# Substitutions in a nanobody against a DUF4936 domain-containing protein

Target, a DUF4936 domain-containing protein from Hyphomicrobiales: MSPRSKFEVIVWVRKTGAFLALRDELIGLAADEPDEVSEHDGMVDFHWRFDSFAKAETVAAALTELRQRTEVVLLRLSNCDDPHSSFTFKDARHVGR

Starting nanobody: DVQLVESGGGSVQAGGSLRLSCAASGRTDGTDLMAWFRQAPGKEREFVVAIILSDGSTSYADSVKGRFTISVDNAKDTVYLQMNSLKPEDTAVYYCAAVDFPGRGGRLKIYWGLGTQVTVSS

The two are predicted to dock like this:
């Protein structure tokens, strides 16, 4: 049983014919297996959970390399105890909050 | 809970235009993404477009890029889909969606509207 985590990195993507390759790229860049993966309505959401902001931020920064891919709809770093301090990212150069 | 009401659907000839509206109520700060999906007869519901409300960035399905435009009026909590150069393959029920990011674990919470029919005749 995993302890409760304070930070979460979320990626929401369109499931295309290239999905398996995209999944492998996401996992490779995160250097960590996602804690949850769910599919609905042609979309897939990936969740990584961390106890450390620094680790979550490092993973989010690594994943922003893929933010410009047409399949990637959302990349978000969430503070699970304070949703108002969460971030949604458009551009890799702005990760870090 | 978020409530979504779509309007603006109808029938048009190929090459025509329609503008869909989605009135959203009950959104919180965690509702940072609004989207349109569509479902054609016999097919799974598919992504059309999304907008991230916090920064205005958009993501379009390849099949609609350059023809469809999403916009938002934050003062009214209304999202629009301008559909130009419509084709028979755009015929579908169009659904508005709001994506809510709860503070702890689990999957994204997606609220769906009831849908509005768009029919494009050749």
């Amino acid at each position: 049983m995993s302890p409760r985590s304070k930070f979460e990195v979320i990626v929401w993507v369109r499931k295309t014919g290239a999905f398996l390759a995209l999944r492998d790229e996401l996992i490779g860049l995160a250097a960590d297996e996602p804690d949850e993966v769910s599919e609905h309505d042609g979309m897939v959401d990936f969740h990584w959970r961390f106890d450390s902001f620094a680790k979550a931020e490092t993973v989010a920064a690594a994943l922003t390399e893929l933010r410009q891919r047409t399949e990637v709809v959302l990349l978000r770093l969430s503070n699970c105890d304070d949703p108002h301090s969460s971030f949604t990212f458009k551009d890799a150069r702005h990760v870090g909050r | 809970d978020v409530q979504l009401v779509e309007s603006g659907g109808g029938s048009v000839q190929a090459g025509g235009s329609l503008r869909l509206s989605c009135a959203a109520s009950g959104r919180t700060d965690g509702t940072d993404l609004m989207a349109w999906f569509r479902q054609a007869p016999g097919k799974e519901r598919e992504f059309v477009v999304a907008i991230i409300l916090s920064d205005g960035s958009t993501s379009y399905a390849d099949s609609v890029k350059g023809r469809f435009t999403i916009s938002v009026d934050n003062a009214k909590d209304t999202v629009y889909l301008q559909m130009n150069s419509l084709k028979p393959e755009d015929t579908a029920v169009y659904y508005c969606a709001a994506v809510d990011f709860p503070g702890r674990g689990g999957r994204l919470k997606i609220y769906w509207g009831l849908g509005t029919q768009v029919t494009v005749s050749s």

The site lay across the target's strands, where hydrophobic Trp12, Met43, Val73 and Leu74 sat among charged residues such as Asp41, Asp45 and Arg76. The nanobody met it with all three CDR loops and with framework residues Phe37, Arg45, Phe47 and Trp112. Numbering is sequential along each chain, not an antibody scheme, and every substitution was in the nanobody. All structures and binding outcomes came from prediction, with nothing measured.

## D29E+V99F

Predicted affinity fell sharply with D29E+V99F, and the mutant could not be placed reliably on the target. In CDR1, Asp29 had hydrogen-bonded to target His84; in CDR3, Val99 had rested against target Trp12. Phenylalanine may have crowded that tryptophan, though the longer glutamate could also have mattered.

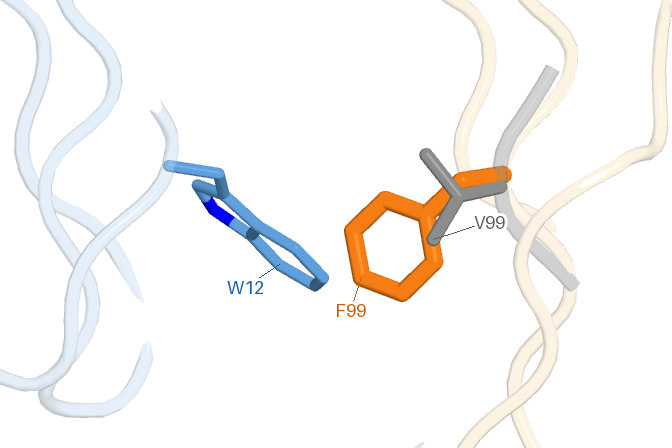
V99F overlaid on the earlier pose near Trp12, with the old side chain gray, the new one orange and target residues blue. Here and below, any dashes link polar atoms that lie close in one sampled model; the text follows the consensus of the predictions, so the two can differ.

## D55W+G103T

D55W+G103T had a strongly negative predicted effect, leaving no dependable pose. Asp55 in CDR2 had only grazed target Thr88 and Lys90, and Gly103 in CDR3 had brushed target Cys80, Asp81 and Pro83. Both substitutions added bulk, but such faint contacts did not explain the loss.

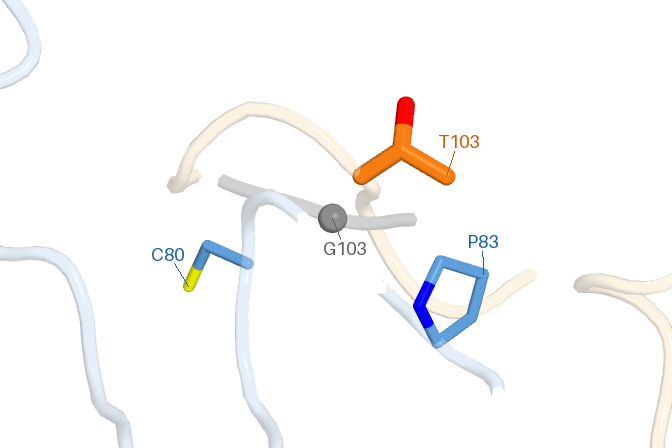
G103T beside target Cys80 and Pro83.

## T31I+G103S+R104G+L108A

For T31I+G103S+R104G+L108A, predicted affinity dropped steeply. Thr31 had made no lasting contact and Gly103 very little. Arg104, however, had formed a salt bridge with target Asp81, and Leu108 had lain against target Trp12 and Asp45. Trimming both removed contact surface, though with no trustworthy pose the cause remained open.

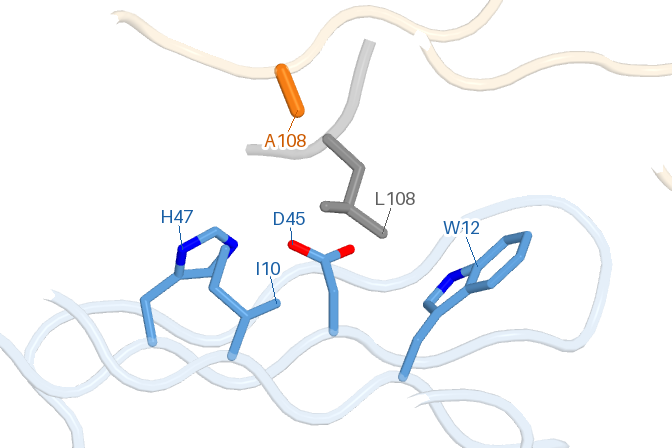
L108A overlaid on the earlier pose, near target Ile10, Trp12, Asp45 and His47.

## D55N+S57T+S59E+V99G

The predicted effect of D55N+S57T+S59E+V99G was very negative, and the binding mode became uncertain. In CDR2, Ser57 had touched target Lys90 and Ser59 target Val73. Glutamate would bring a charge beside that valine, while glycine at 99 removed a side chain from target Trp12. Either could have been costly.

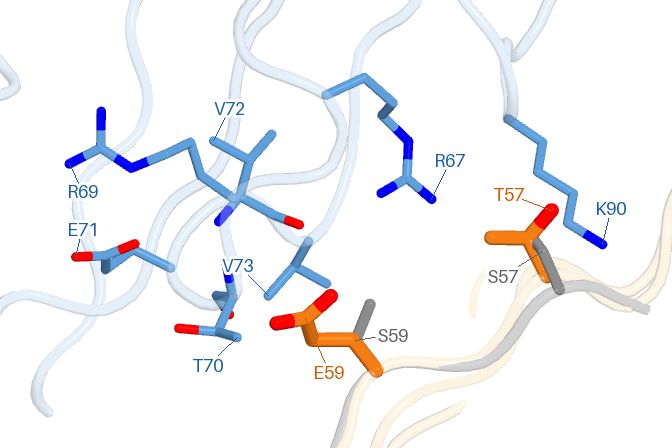
S59E and S57T overlaid on the earlier pose, near target Val73 and Lys90.

## D32Y+F101D+R104F+L108E

D32Y+F101D+R104F+L108E greatly decreased predicted affinity, and no convincing complex emerged. Asp32 had paired with target Arg76 and hydrogen-bonded to target Thr88, while Phe101 had covered target Leu74 and Arg76. The mutant gave up the charges behind two salt bridges and turned two hydrophobic contact residues into acids, so several causes were plausible.

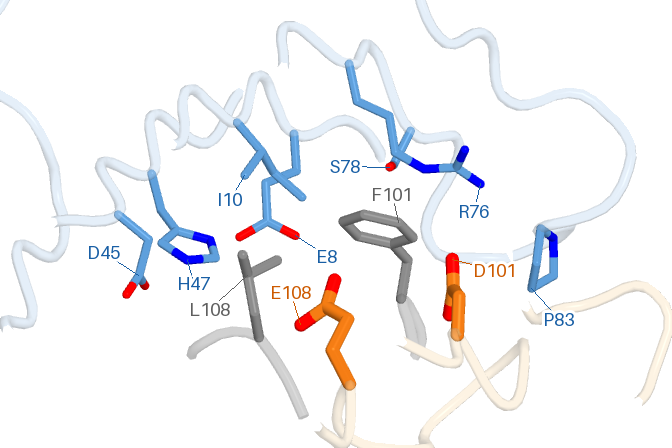
L108E and F101D overlaid on the earlier pose, near target Ile10, Asp45, His47 and Arg76.

## A50F+L108D

A large decrease in predicted affinity followed A50F+L108D, with no settled pose. Ala50 in CDR2 had just reached target Val73 and may have lacked room for a ring. Aspartate at 108 would sit by target Asp45, where like charges probably repelled.

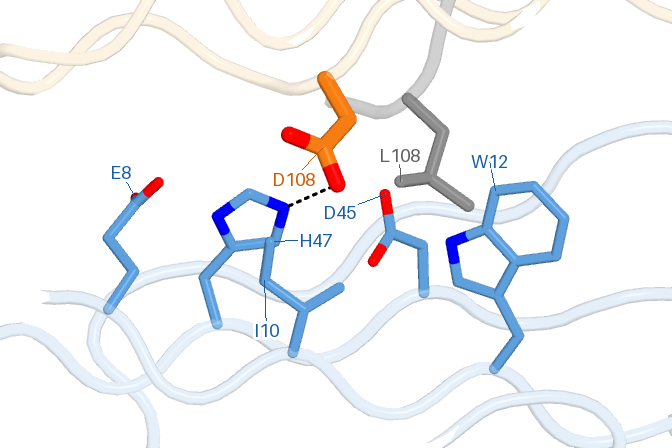
L108D among target Ile10, Trp12, Asp45 and His47.

## D29H+S59W

With D29H+S59W the predicted effect was heavily negative and the placement unreliable. Histidine replaced the aspartate that had bonded to target His84. Tryptophan might seem a good partner for target Val73, but it may have been too large for the space Ser59 had occupied.

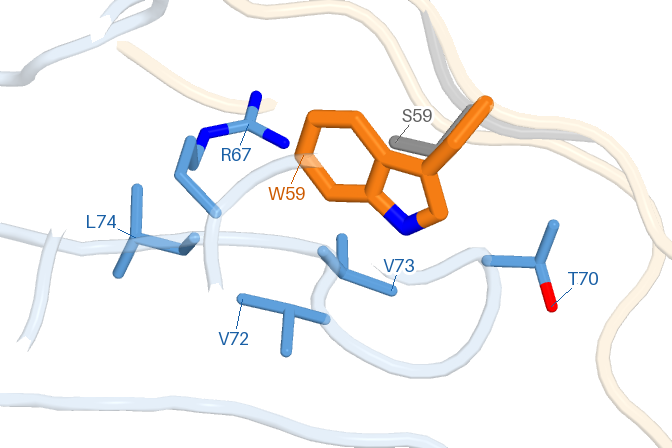
S59W overlaid on the earlier pose, near target Val72, Val73 and Leu74.

## L33M+S54G

L33M+S54G lowered predicted affinity substantially and yielded no credible pose. Leu33 in CDR1 had spanned target Trp12 and Leu74, whereas Ser54 had only skimmed target Thr88. Methionine kept the hydrophobicity, so leucine's shape may have mattered, or glycine may have loosened CDR2.

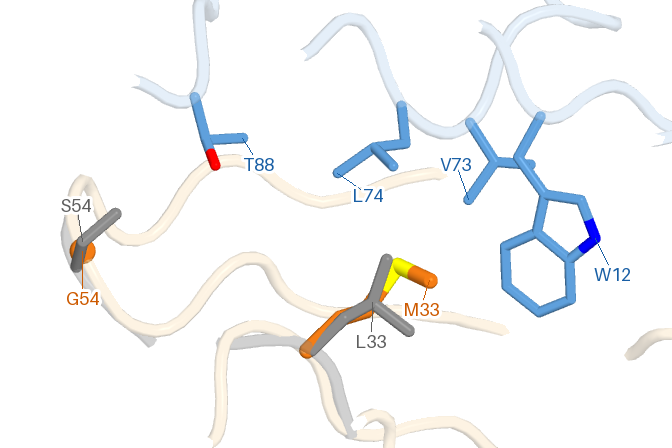
L33M and S54G overlaid on the earlier pose, near target Trp12, Leu74 and Thr88.

## D32I+I52M

Predicted affinity was far lower for D32I+I52M, whose position on the target was unresolved. Isoleucine could reproduce neither Asp32's salt bridge to target Arg76 nor its hydrogen bond to target Thr88. Ile52 had leaned on the same threonine, so both substitutions probably disturbed one patch.

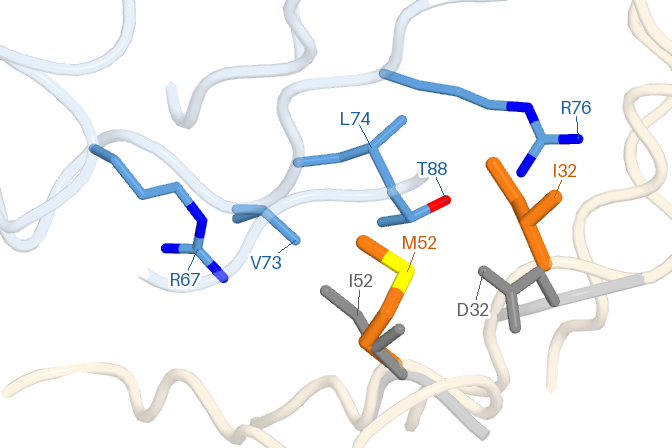
I52M and D32I overlaid on the earlier pose, near target Arg76 and Thr88.

## F101L+G105N

F101L+G105N also had a strongly negative predicted effect, without a reliable pose. Leucine offered target Leu74 and Arg76 a smaller surface than Phe101's flat ring. Gly105 had passed lightly by target Glu8, Glu36 and Arg49, and asparagine may have restricted the CDR3 backbone there.

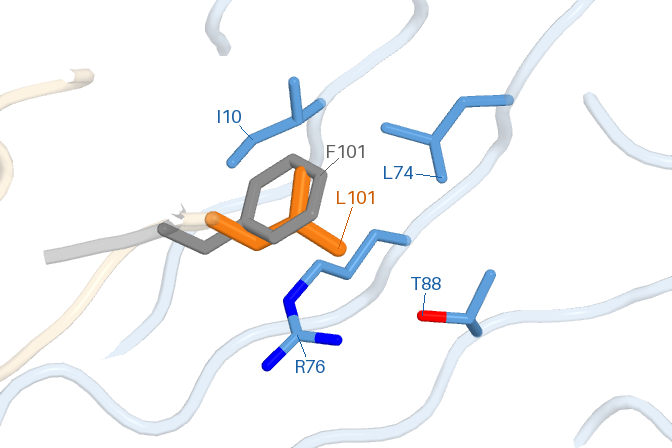
F101L overlaid on the earlier pose, near target Ile10, Leu74 and Arg76.

## G30I+R104G

Predicted affinity increased with G30I+R104G, which replaced the starting nanobody as the best design so far. Position 30 made no lasting contact before or after. Gly104 gave up the arginine's salt bridge to target Asp81 and only brushed target Glu8 and Cys80.

Elsewhere, nanobody Phe101 reached target Trp12 and framework Asp62 gained a salt bridge to target Arg14, while Asp29 left target His84 and Ser57 left target Lys90. Removing the arginine may have let CDR3 settle differently. However, R104G had also appeared in an earlier unfavorable mutant, and neither substitution was tested alone.

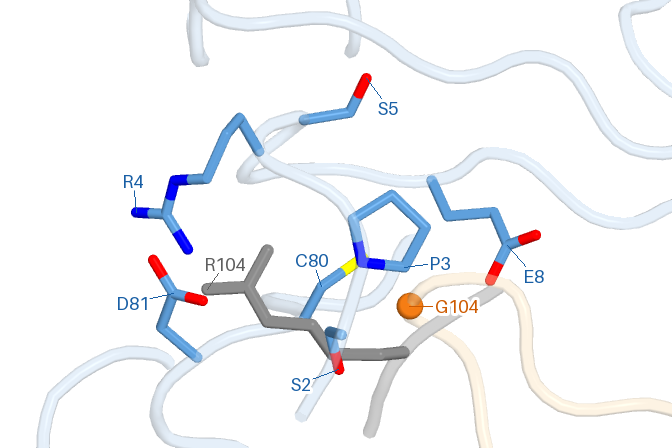
R104G near target Glu8, Cys80 and Asp81.

## S54N+D55L+G104V+L108Y

Against this new best design so far, S54N+D55L+G104V+L108Y sharply decreased predicted affinity and left the pose undefined. Ser54 and Asp55 had no persistent contacts to lose. Valine may have constrained CDR3 at 104, and tyrosine may have fitted poorly where Leu108 had met target Trp12 and Asp45.

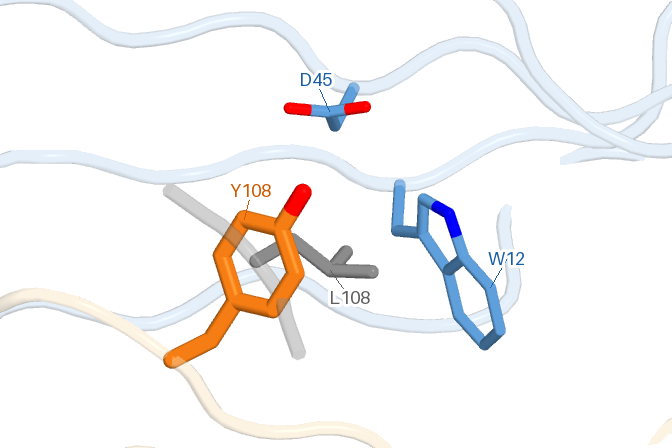
L108Y overlaid on the earlier pose, near target Trp12 and Asp45.

## S59M+F101I+G104I+L108R

The predicted effect of S59M+F101I+G104I+L108R was severely negative, again with uncertain placement. Phe101 had by then been contacting target Ile10, Trp12, Leu74 and Arg76, a spread that isoleucine probably could not cover. Positions 59 and 104 gained bulk, and any attraction between Arg108 and target Asp45 did not compensate.

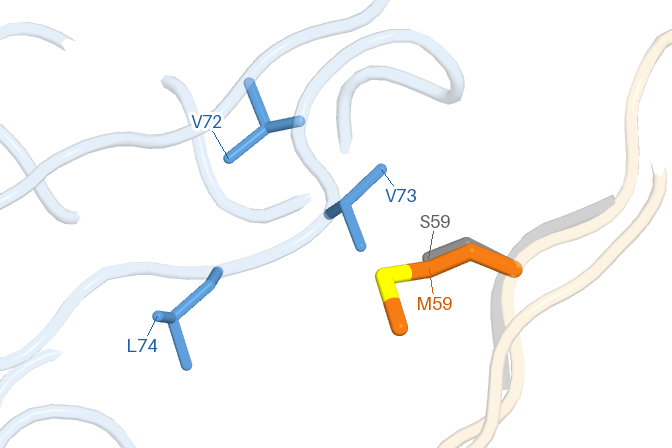
S59M overlaid on the earlier pose, near target Val72, Val73 and Leu74.

## D29S+G103P+R107G+L108P

D29S+G103P+R107G+L108P had a positive predicted effect and became the best design so far, retaining G30I+R104G. Position 29 stayed clear of the target. Pro103 nestled against target Cys80 and Pro83, where glycine had made only glancing contact. Gly107 surrendered the arginine's salt bridge to target Glu36, and Pro108 kept contact with target Asp45 but not Trp12.

The pose shifted: nanobody Ser59 hydrogen-bonded to target Lys90 and the Gly105 backbone to target Arg49, while Phe37 left target Trp12. The prolines may have set CDR3 in a better-fitting shape, though no single substitution could be credited.

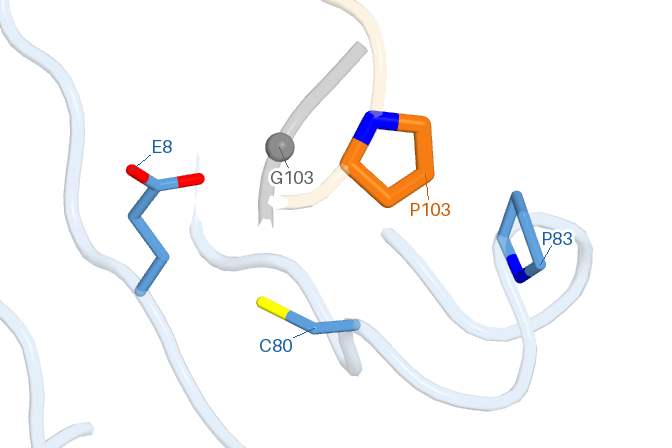
G103P near target Glu8, Cys80 and Pro83.

## L33I+F101L+P103L+G106K

Predicted affinity decreased markedly with L33I+F101L+P103L+G106K. Ile33 still met target Trp12 but lost Leu74. Leu101 kept target Trp12 and the backbone hydrogen bond to Arg76, but traded Ile10 and Leu74 for Asp45. Leu103 touched more of the target than proline had, adding Met1, Glu8 and Ser78. Lys106 found no stable partner, although glycine had skirted target Glu36 and Asp45.

The hydrogen bonds from nanobody Ser59 and Gly105 also disappeared, as did Pro108's contact. The extra contacts at 103 apparently could not offset these losses and the uncovering of target Leu74.

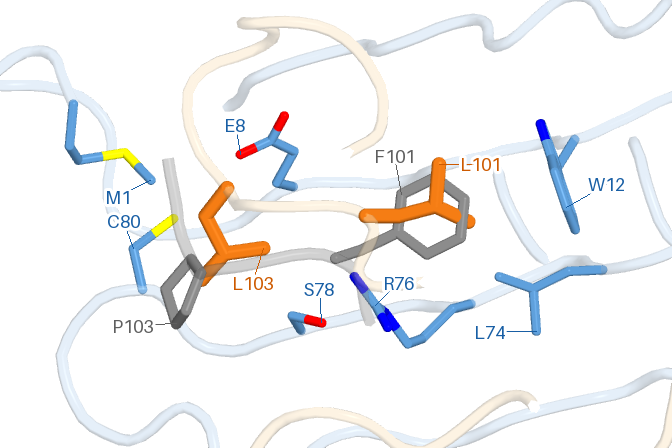
F101L and P103L near target Trp12, Leu74, Arg76 and Cys80.

## S54L+T58I+F101N+P103D

S54L+T58I+F101N+P103D brought a large fall in predicted affinity and no believable pose. Ser54 had been marginal, and Thr58 had bonded to target Lys90 through its backbone, which isoleucine could in principle preserve. The likelier costs were polar asparagine on Phe101's hydrophobic patch and charged aspartate beside target Cys80 and Pro83.

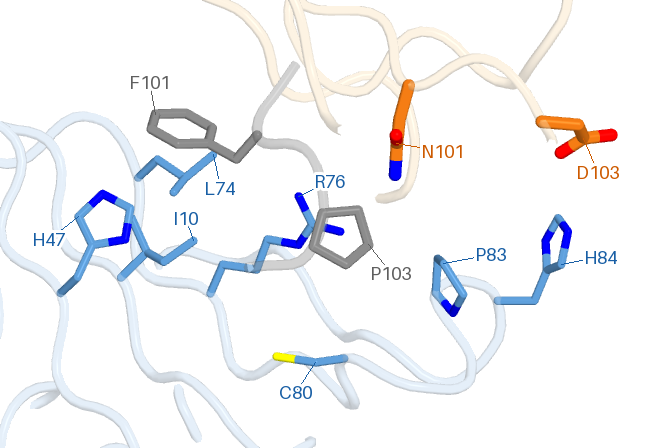
F101N and P103D overlaid on the earlier pose, near target Ile10, Leu74, Cys80 and Pro83.

## The best design overall

The best design carried D29S+G30I+G103P+R104G+R107G+L108P. Its predicted affinity was far above that of the starting nanobody, although its modelled interface was only moderately confident.

Final sequence: DVQLVESGGGSVQAGGSLRLSCAASGRTSITDLMAWFRQAPGKEREFVVAIILSDGSTSYADSVKGRFTISVDNAKDTVYLQMNSLKPEDTAVYYCAAVDFPPGGGGPKIYWGLGTQVTVSS

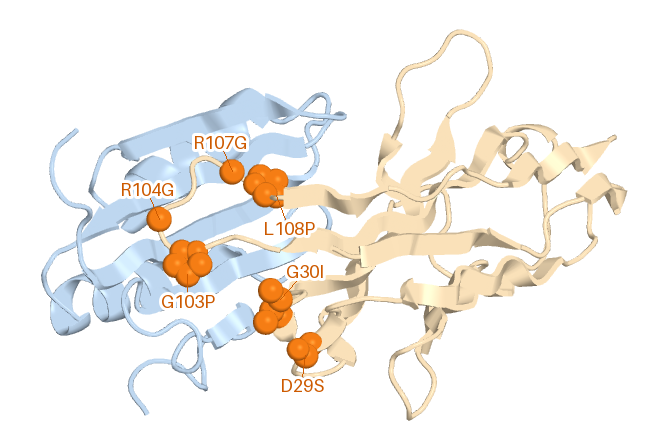
The final complex, with the target pale blue, the nanobody pale orange and side chains that differ from the start as orange spheres.

## What the target wants from a binder

The predictions favored close hydrophobic cover of target Ile10, Trp12 and Leu74, supplied by the nanobody's aromatic Phe101 and branched Leu33 and Val99. Around this center, they favored an acid at 32 for target Arg76, Ile52 against target Thr88, and a small polar residue at 59 between target Val73 and Lys90. Framework Phe37 and Phe47 covered target Met43, and Arg45 and Trp112 met target Asp41, though these were never varied.

In CDR3, the predictions favored prolines at 103 and 108 and glycines at 104, 105 and 107, with backbone hydrogen bonds reaching target Glu8, Arg49 and Arg76. The salt bridges from nanobody Arg104 and Arg107 were dispensable.

The predictions argued against replacing Phe101, Leu33, Val99 or Asp32, enlarging 59, putting bulky hydrophobic residues at 104, or placing charge or an aromatic ring at 108. Because every mutant combined substitutions, these preferences remain inferences about each position.